Interviewer: How does a minibinder grip a helical surface where greasy patches lie among acidic and basic side chains? That is the problem posed by ATP synthase subunit delta from Breznakia.

The target sequence, possibly a single domain, is: MASLAAVRYSQALFELGKEEKKLDVFKKDLENIDNVILENQELSQVLKHPQVEKEDRKAILVKIFKDVDPLIINFLKLLVDRNRFQSIHEIKKDYIHLYNEFNGIEIAYVYSAKSLDDEELSSIVKILEKRFDKKIEVKTRIDETLLAGIRIKVHGEVLDNTIENQMNRMKEQVVKKVL

The starting binder is: NDDDDDDDDNETDAQIARMSPSTVARKIRRKRDPPSGLSAGEQRRRLRRLINEMVARGIARGSLSPQIRAALLN

Predicted complex (target, then binder):
Amino acid sequence: MASLAAVRYSQALFELGKEEKKLDVFKKDLENIDNVILENQELSQVLKHPQVEKEDRKAILVKIFKDVDPLIINFLKLLVDRNRFQSIHEIKKDYIHLYNEFNGIEIAYVYSAKSLDDEELSSIVKILEKRFDKKIEVKTRIDETLLAGIRIKVHGEVLDNTIENQMNRMKEQVVKKVL
Amino acid sequence: NDDDDDDDDNETDAQIARMSPSTVARKIRRKRDPPSGLSAGEQRRRLRRLINEMVARGIARGSLSPQIRAALLN
Repeated sequence: MASLAAVRYSQALFELGKEEKKLDVFKKDLENIDNVILENQELSQVLKHPQVEKEDRKAILVKIFKDVDPLIINFLKLLVDRNRFQSIHEIKKDYIHLYNEFNGIEIAYVYSAKSLDDEELSSIVKILEKRFDKKIEVKTRIDETLLAGIRIKVHGEVLDNTIENQMNRMKEQVVKKVL
Repeated sequence: NDDDDDDDDNETDAQIARMSPSTVARKIRRKRDPPSGLSAGEQRRRLRRLINEMVARGIARGSLSPQIRAALLN
């Protein structure tokens, strides 16, 4: 659950993205920034450390994220000045939520014992889009506790029983890929 | 005391939460940095010294990743 301030930041970025026709650009930039911070713990420590001046933190951000949109850079600088850079992950998550709602995208979580190939994922997307009459974005996860099946969680539902025919098709597609 | 001199940038989370998204959007759009006065080369040297100092103080236990170091110094 995002804090109220984080929600306001996300909503502001979303309004800017609509006004500038940069909703996709902002999504990509926020994901990039979040990933870099998560993958570089020492960078995260430097950006949060009380002994590092705000000017230096902003200089670091500008140098690392020089290809990011200027409005997103302004946003990062605003967070540094308010000692709120640590909220970037929460803000990115809420922005993605707003983005998906605006574009009519539902997230489907697909759990399987084995990784799924592109054909299997495409078939799942097609089935789900027809069922829910919405764009579906699939996020996969390996769950080795599933013996041979696929579990799909989407739109607050679990689709184990309605996927029996689709699981049979997935088995067929895996055999075809090996051949 | 020095925090009092940054009134536009010292807004609390509660104040931000009470602002409309459009007001916050305008603040983002209008964000300005004070000029540093440093050339690109001077800024790179300053950042290199900062990184070395952070390592010496134990704040950054190792060196930053090669990718991040390259971004900072190029």

Designer: It has to cover the nonpolar patches while giving nearby charges suitable partners. All structures and binding effects discussed here are computed, not measured.

Interviewer: What happens with S20->D, in a binder loop?

Designer: Predicted binding is essentially unchanged, so the parent sequence, our best so far, stays. Neither serine nor aspartate keeps steady contact with the target, so the new charge has no evident partner.

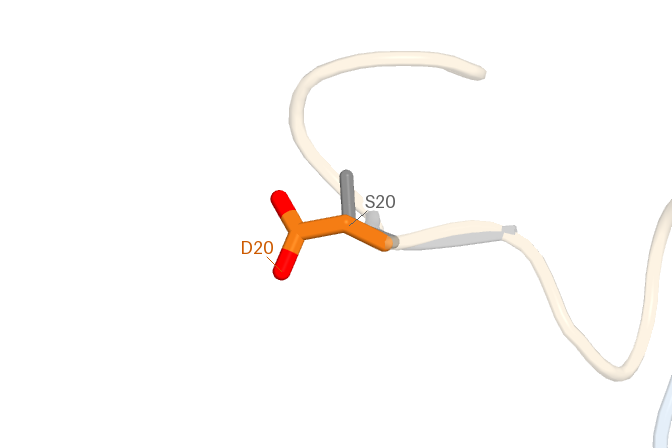
S20->D, with no target residue near enough to draw; close-ups show old side chains in gray, new ones in orange and target residues in blue. Throughout, dashed lines are the polar contacts of just the one model drawn; the discussion ignores those that don't recur across predictions.

Interviewer: And P21->V, in the binder's third helix?

Designer: The calculation has no real preference, and proline stays. It rests against target R8 and Q11, while valine meets Q11, A12 and E15, apparently an even trade.

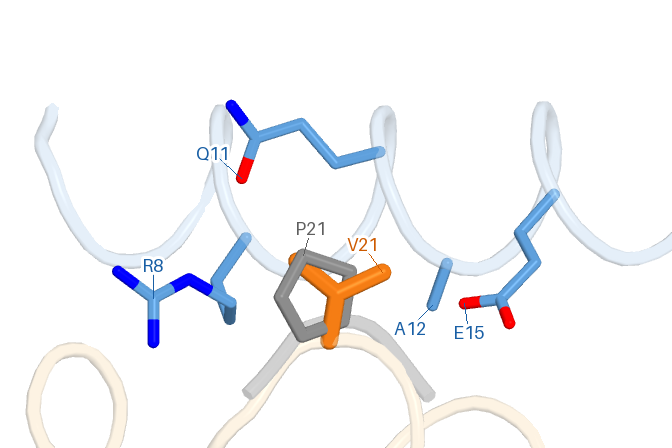
P21->V with target R8, Q11, A12 and E15.

Interviewer: How does the loop substitution K31->Y fare?

Designer: It is a far better predicted binder and becomes the parent sequence. Lysine forms a salt bridge with target D81 but sits near the positive K58. Tyrosine hydrogen-bonds to both and keeps the contact with target N74, K77 and L78. A neutral hydroxyl probably suits these opposing charges, while the ring covers the surface beside them. The binder also gains contacts with target E55.

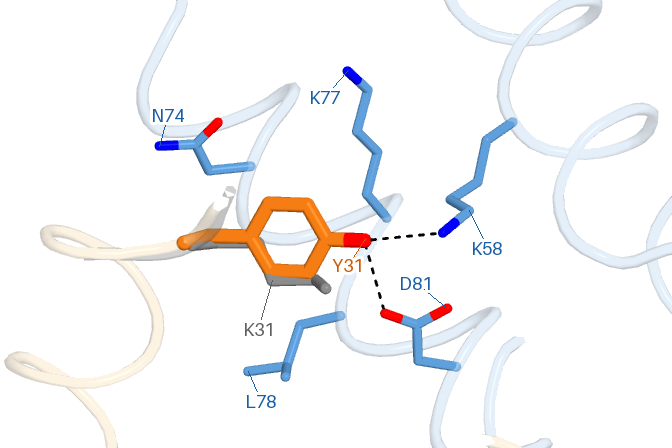
K31->Y with target K58, N74, K77, L78 and D81.

Interviewer: What about R29->S, in the third helix?

Designer: The calculation strongly disfavors it. Arginine lies across target L16 and forms salt bridges with target E19 and E20. Serine only grazes L16, L71 and N74, and seems to lack both the reach and the charge for this acidic patch.

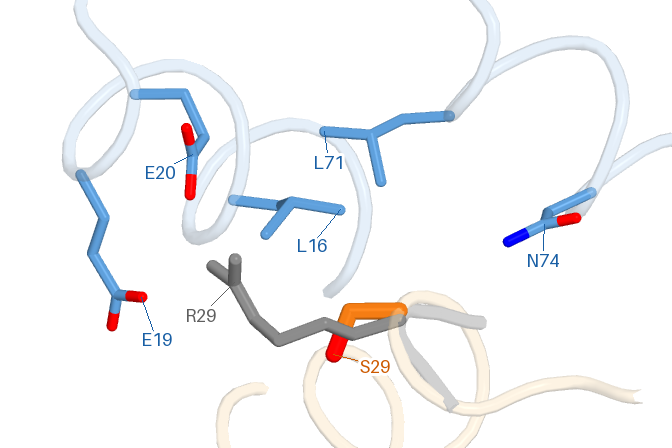
R29->S with target L16, E19, E20, L71 and N74.

Interviewer: Suppose the candidate carries L64->E, in a loop.

Designer: That is a much poorer predicted binder. Leucine only brushes target N40 in this parent sequence. Glutamate makes a backbone hydrogen bond to target E42, but also puts acid beside acid, and the repulsion may outweigh the bond.

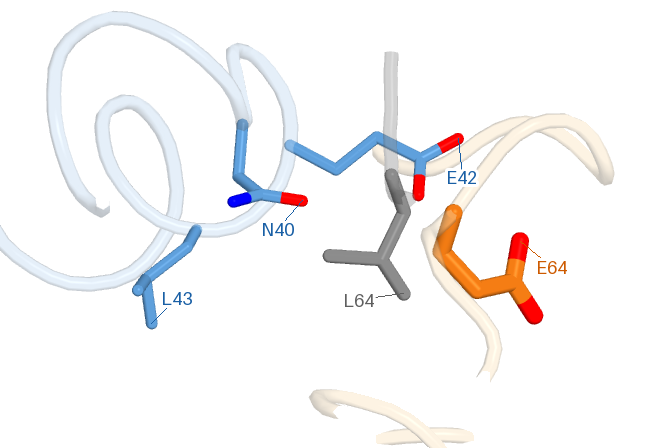
L64->E with target N40, E42 and L43.

Interviewer: What does L47->I do in the fourth helix?

Designer: It is heavily disfavored by the calculation. Leucine nestles against target D56, A59 and I60, whereas the variant cannot be placed reliably on the target. Isoleucine branches closer to the backbone and might fit the helix less well, but there are no dependable contacts to confirm that.

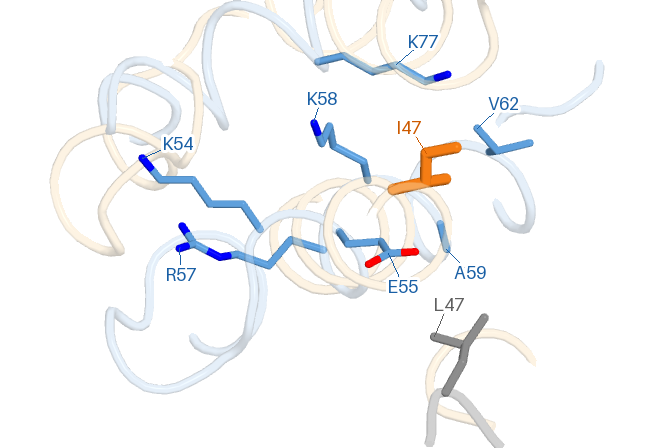
L47->I laid onto the earlier design's pose, with target residues including E55, K58 and A59.

Interviewer: And M54->E, further along that helix?

Designer: This candidate is a far poorer predicted binder. Methionine leans on target L43 and V46, while glutamate finds no lasting contact, and binder L50 loses target I60. A charge is probably a poor replacement on this nonpolar patch.

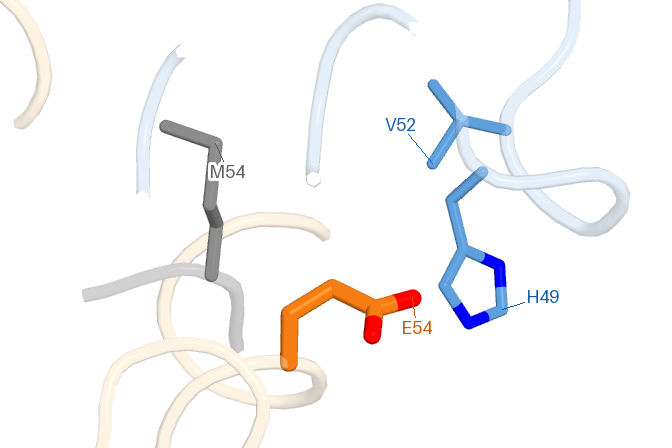
M54->E with target H49 and V52, the old binder laid onto the new pose.

Interviewer: What does P21->V do now that the binder carries Y31?

Designer: Here the calculation strongly disfavors it. Proline still meets target R8 and Q11, but the valine variant has no trustworthy bound arrangement. The contacts don't explain the difference from before. A substitution tolerated in one sequence need not be tolerated in the next.

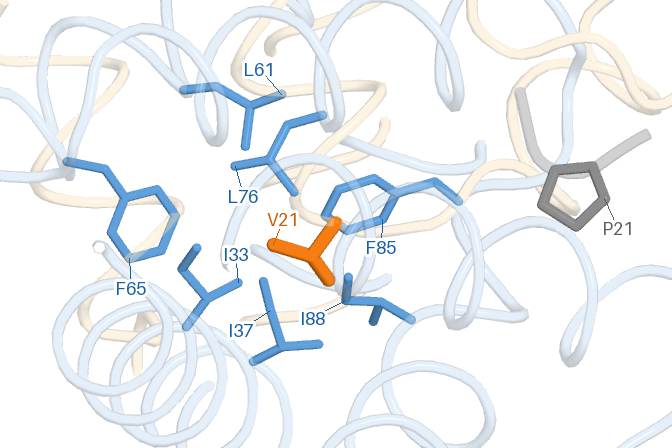
P21->V laid onto the earlier design's pose, with target residues including I33, I37, L61 and F65.

Interviewer: How about Y31->P?

Designer: It makes a much poorer predicted binder, so tyrosine stays. Proline touches only target N74, giving up the hydrogen bonds to K58 and D81 and the contact with K77 and L78. Taken with lysine, this suggests the position needs reach as well as compatible polarity.

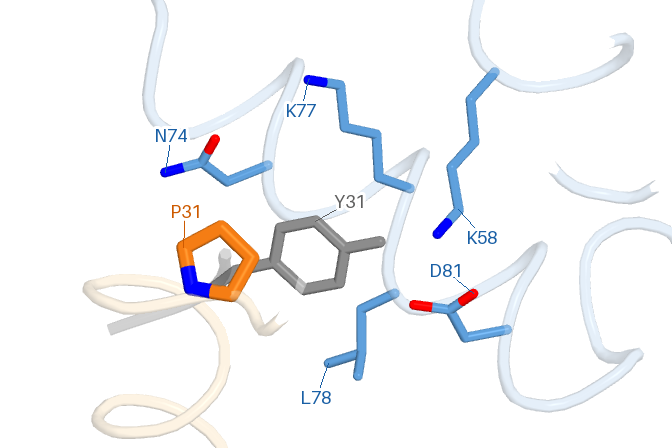
Y31->P with target K58, N74, K77, L78 and D81.

Interviewer: What comes of L72->Q, in the fifth helix?

Designer: The prediction is about level, and leucine is kept. It touches target I64 and makes a backbone hydrogen bond to K63, while glutamine holds no steady contact. Those interactions may be dispensable, or offset by new ones such as binder M54 meeting target I60.

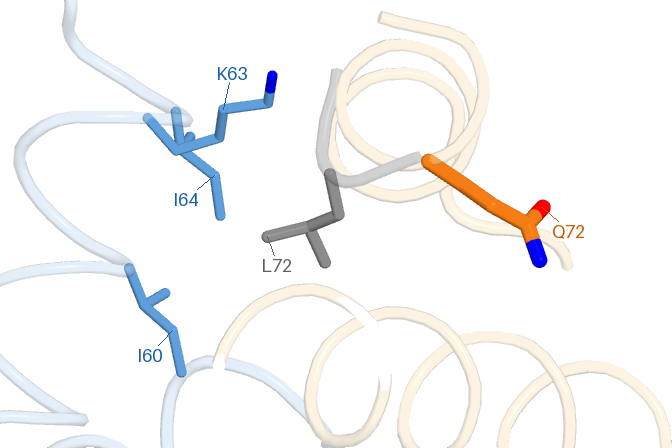
L72->Q with target I60, K63 and I64.

Interviewer: And M19->E, in the loop before the third helix?

Designer: The calculation favors it, and it joins Y31 in the parent sequence. Both residues hydrogen-bond to target R8 through the backbone, but glutamate adds a salt bridge with target R82. Pairing that positive charge while keeping the backbone bond plausibly explains the gain.

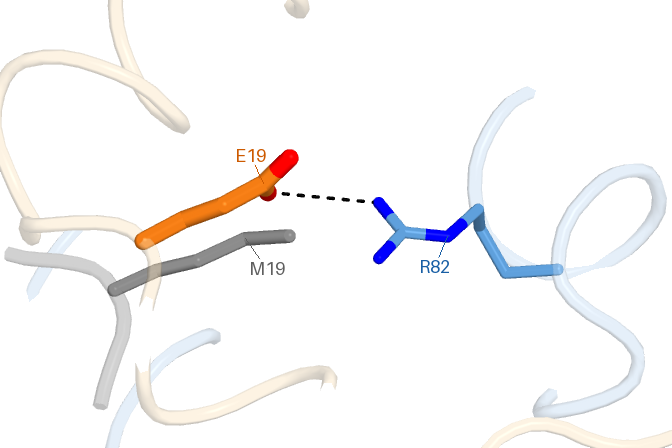
M19->E with target R82.

Interviewer: Where does the loop substitution S63->M land?

Designer: It is a far poorer predicted binder. With serine, the binder's backbone hydrogen-bonds to the backbone of target Q41 and E42. Methionine merely skims E42. The bulkier side chain may stop the loop from approaching closely enough.

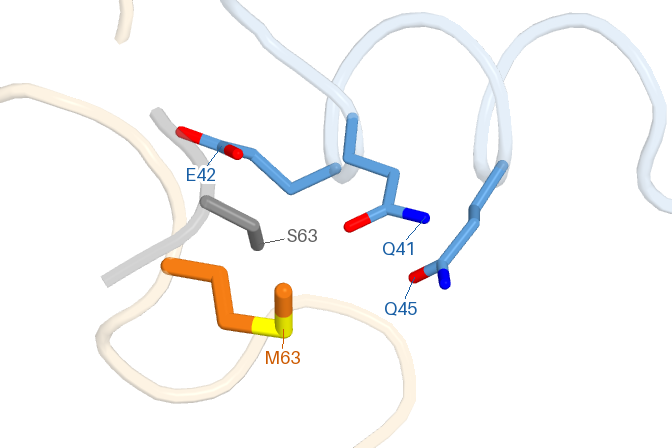
S63->M with target Q41, E42 and Q45.

Interviewer: What about reversing a loop charge with E11->R?

Designer: The calculation is indifferent, so glutamate remains. A salt bridge with target R82 gives way to neighboring positive charges, yet the backbone hydrogen bond to target R84 survives. Perhaps that bond matters more, or binder E19 already satisfies R82.

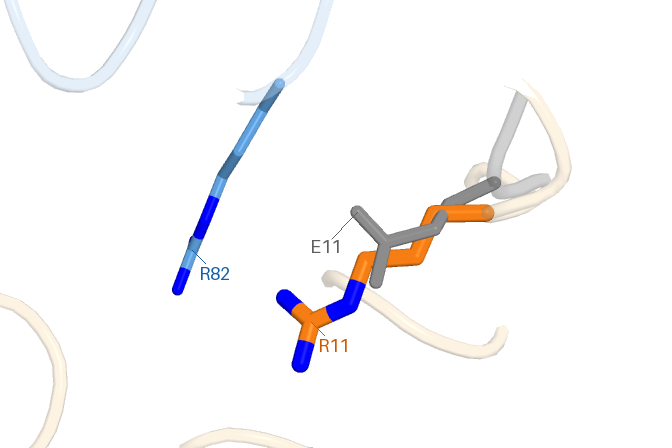
E11->R with target R82.

Interviewer: And Q43->R, in the fourth helix?

Designer: It is neither favored nor disfavored, and is not carried forward. Glutamine touches and hydrogen-bonds to target E55. Arginine keeps the touch but forms no salt bridge, so a nearby opposite charge does not guarantee a pairing.

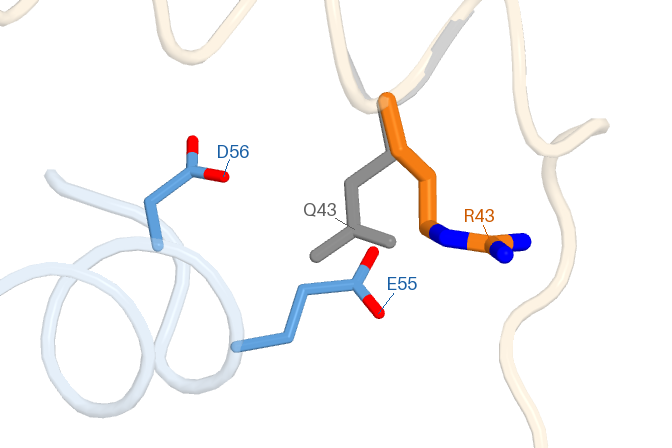
Q43->R with target E55 and D56.

Interviewer: How does K27->N fare in the third helix?

Designer: It is a comparable predicted binder, and lysine stays. Asparagine removes a positive charge near target R82 but hardly reaches R82 or L78. The repulsion may be mild, or its relief offset by small contact losses elsewhere.

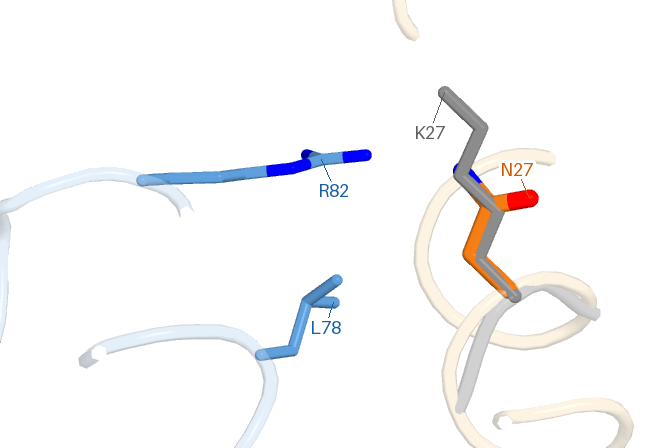
K27->N with target L78 and R82.

Interviewer: What happens with L64->Y?

Designer: The calculation disfavors it by a wide margin. In this parent sequence, leucine fits against target N40, E42 and L43, while tyrosine keeps only E42. Since glutamate also fares badly, the site seems to prefer a moderate-sized nonpolar side chain.

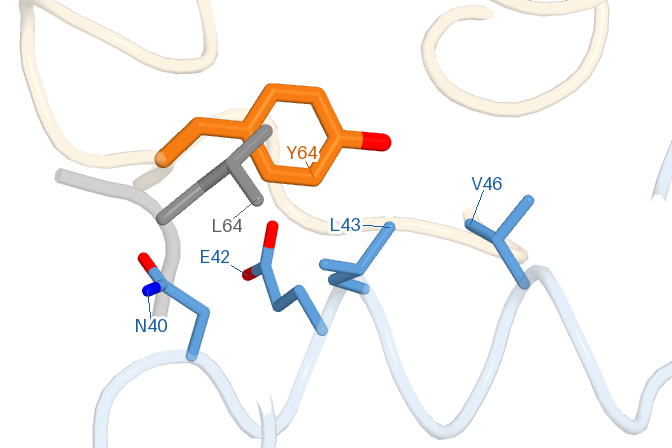
L64->Y with target N40, E42, L43 and V46.

Interviewer: And I68->Y, in the fifth helix?

Designer: Predicted binding holds about steady, so isoleucine is retained. Both side chains lie against target V36, N40 and I64. There appears to be room for a ring, but no benefit from it.

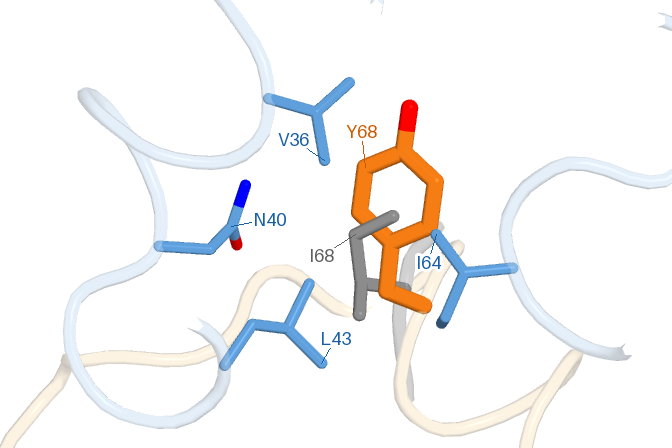
I68->Y with target V36, N40, L43 and I64.

Interviewer: Which design comes out best overall?

Designer: The one carrying M19->E/K31->Y. It is a far better predicted binder than the start, and its interface is modelled with confidence.

Its sequence is: NDDDDDDDDNETDAQIARESPSTVARKIRRYRDPPSGLSAGEQRRRLRRLINEMVARGIARGSLSPQIRAALLN

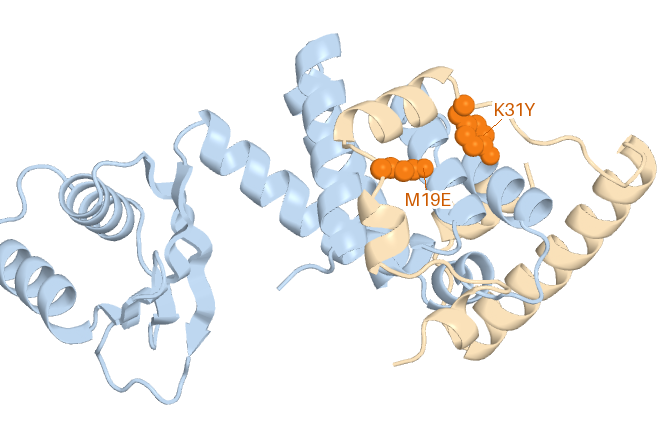
The final complex, with the target pale blue, the binder pale orange and side chains that differ from the start as orange spheres.

Interviewer: So what does this target want from a binder?

Designer: The predictions favor tyrosine at binder position 31, neutral and long enough to link target K58 and D81. They favor glutamate at binder 19 facing target R82, and arginine at binder 29 facing target E19 and E20. Nonpolar contact comes from binder L47 near target A59, binder M54 on target L43 and V46, and binder L64 beside target N40 and L43. The binder's small S63 goes with backbone pairing to target Q41 and E42, and its P21 is safest left alone.

The predictions argue against acids at binder 54 or 64, extra bulk at 63 or 64, short side chains at 29 or 31, and even isoleucine at 47. Binder positions 11, 20, 27, 43, 68 and 72 each tolerate the substitution tried, without a clear predicted gain.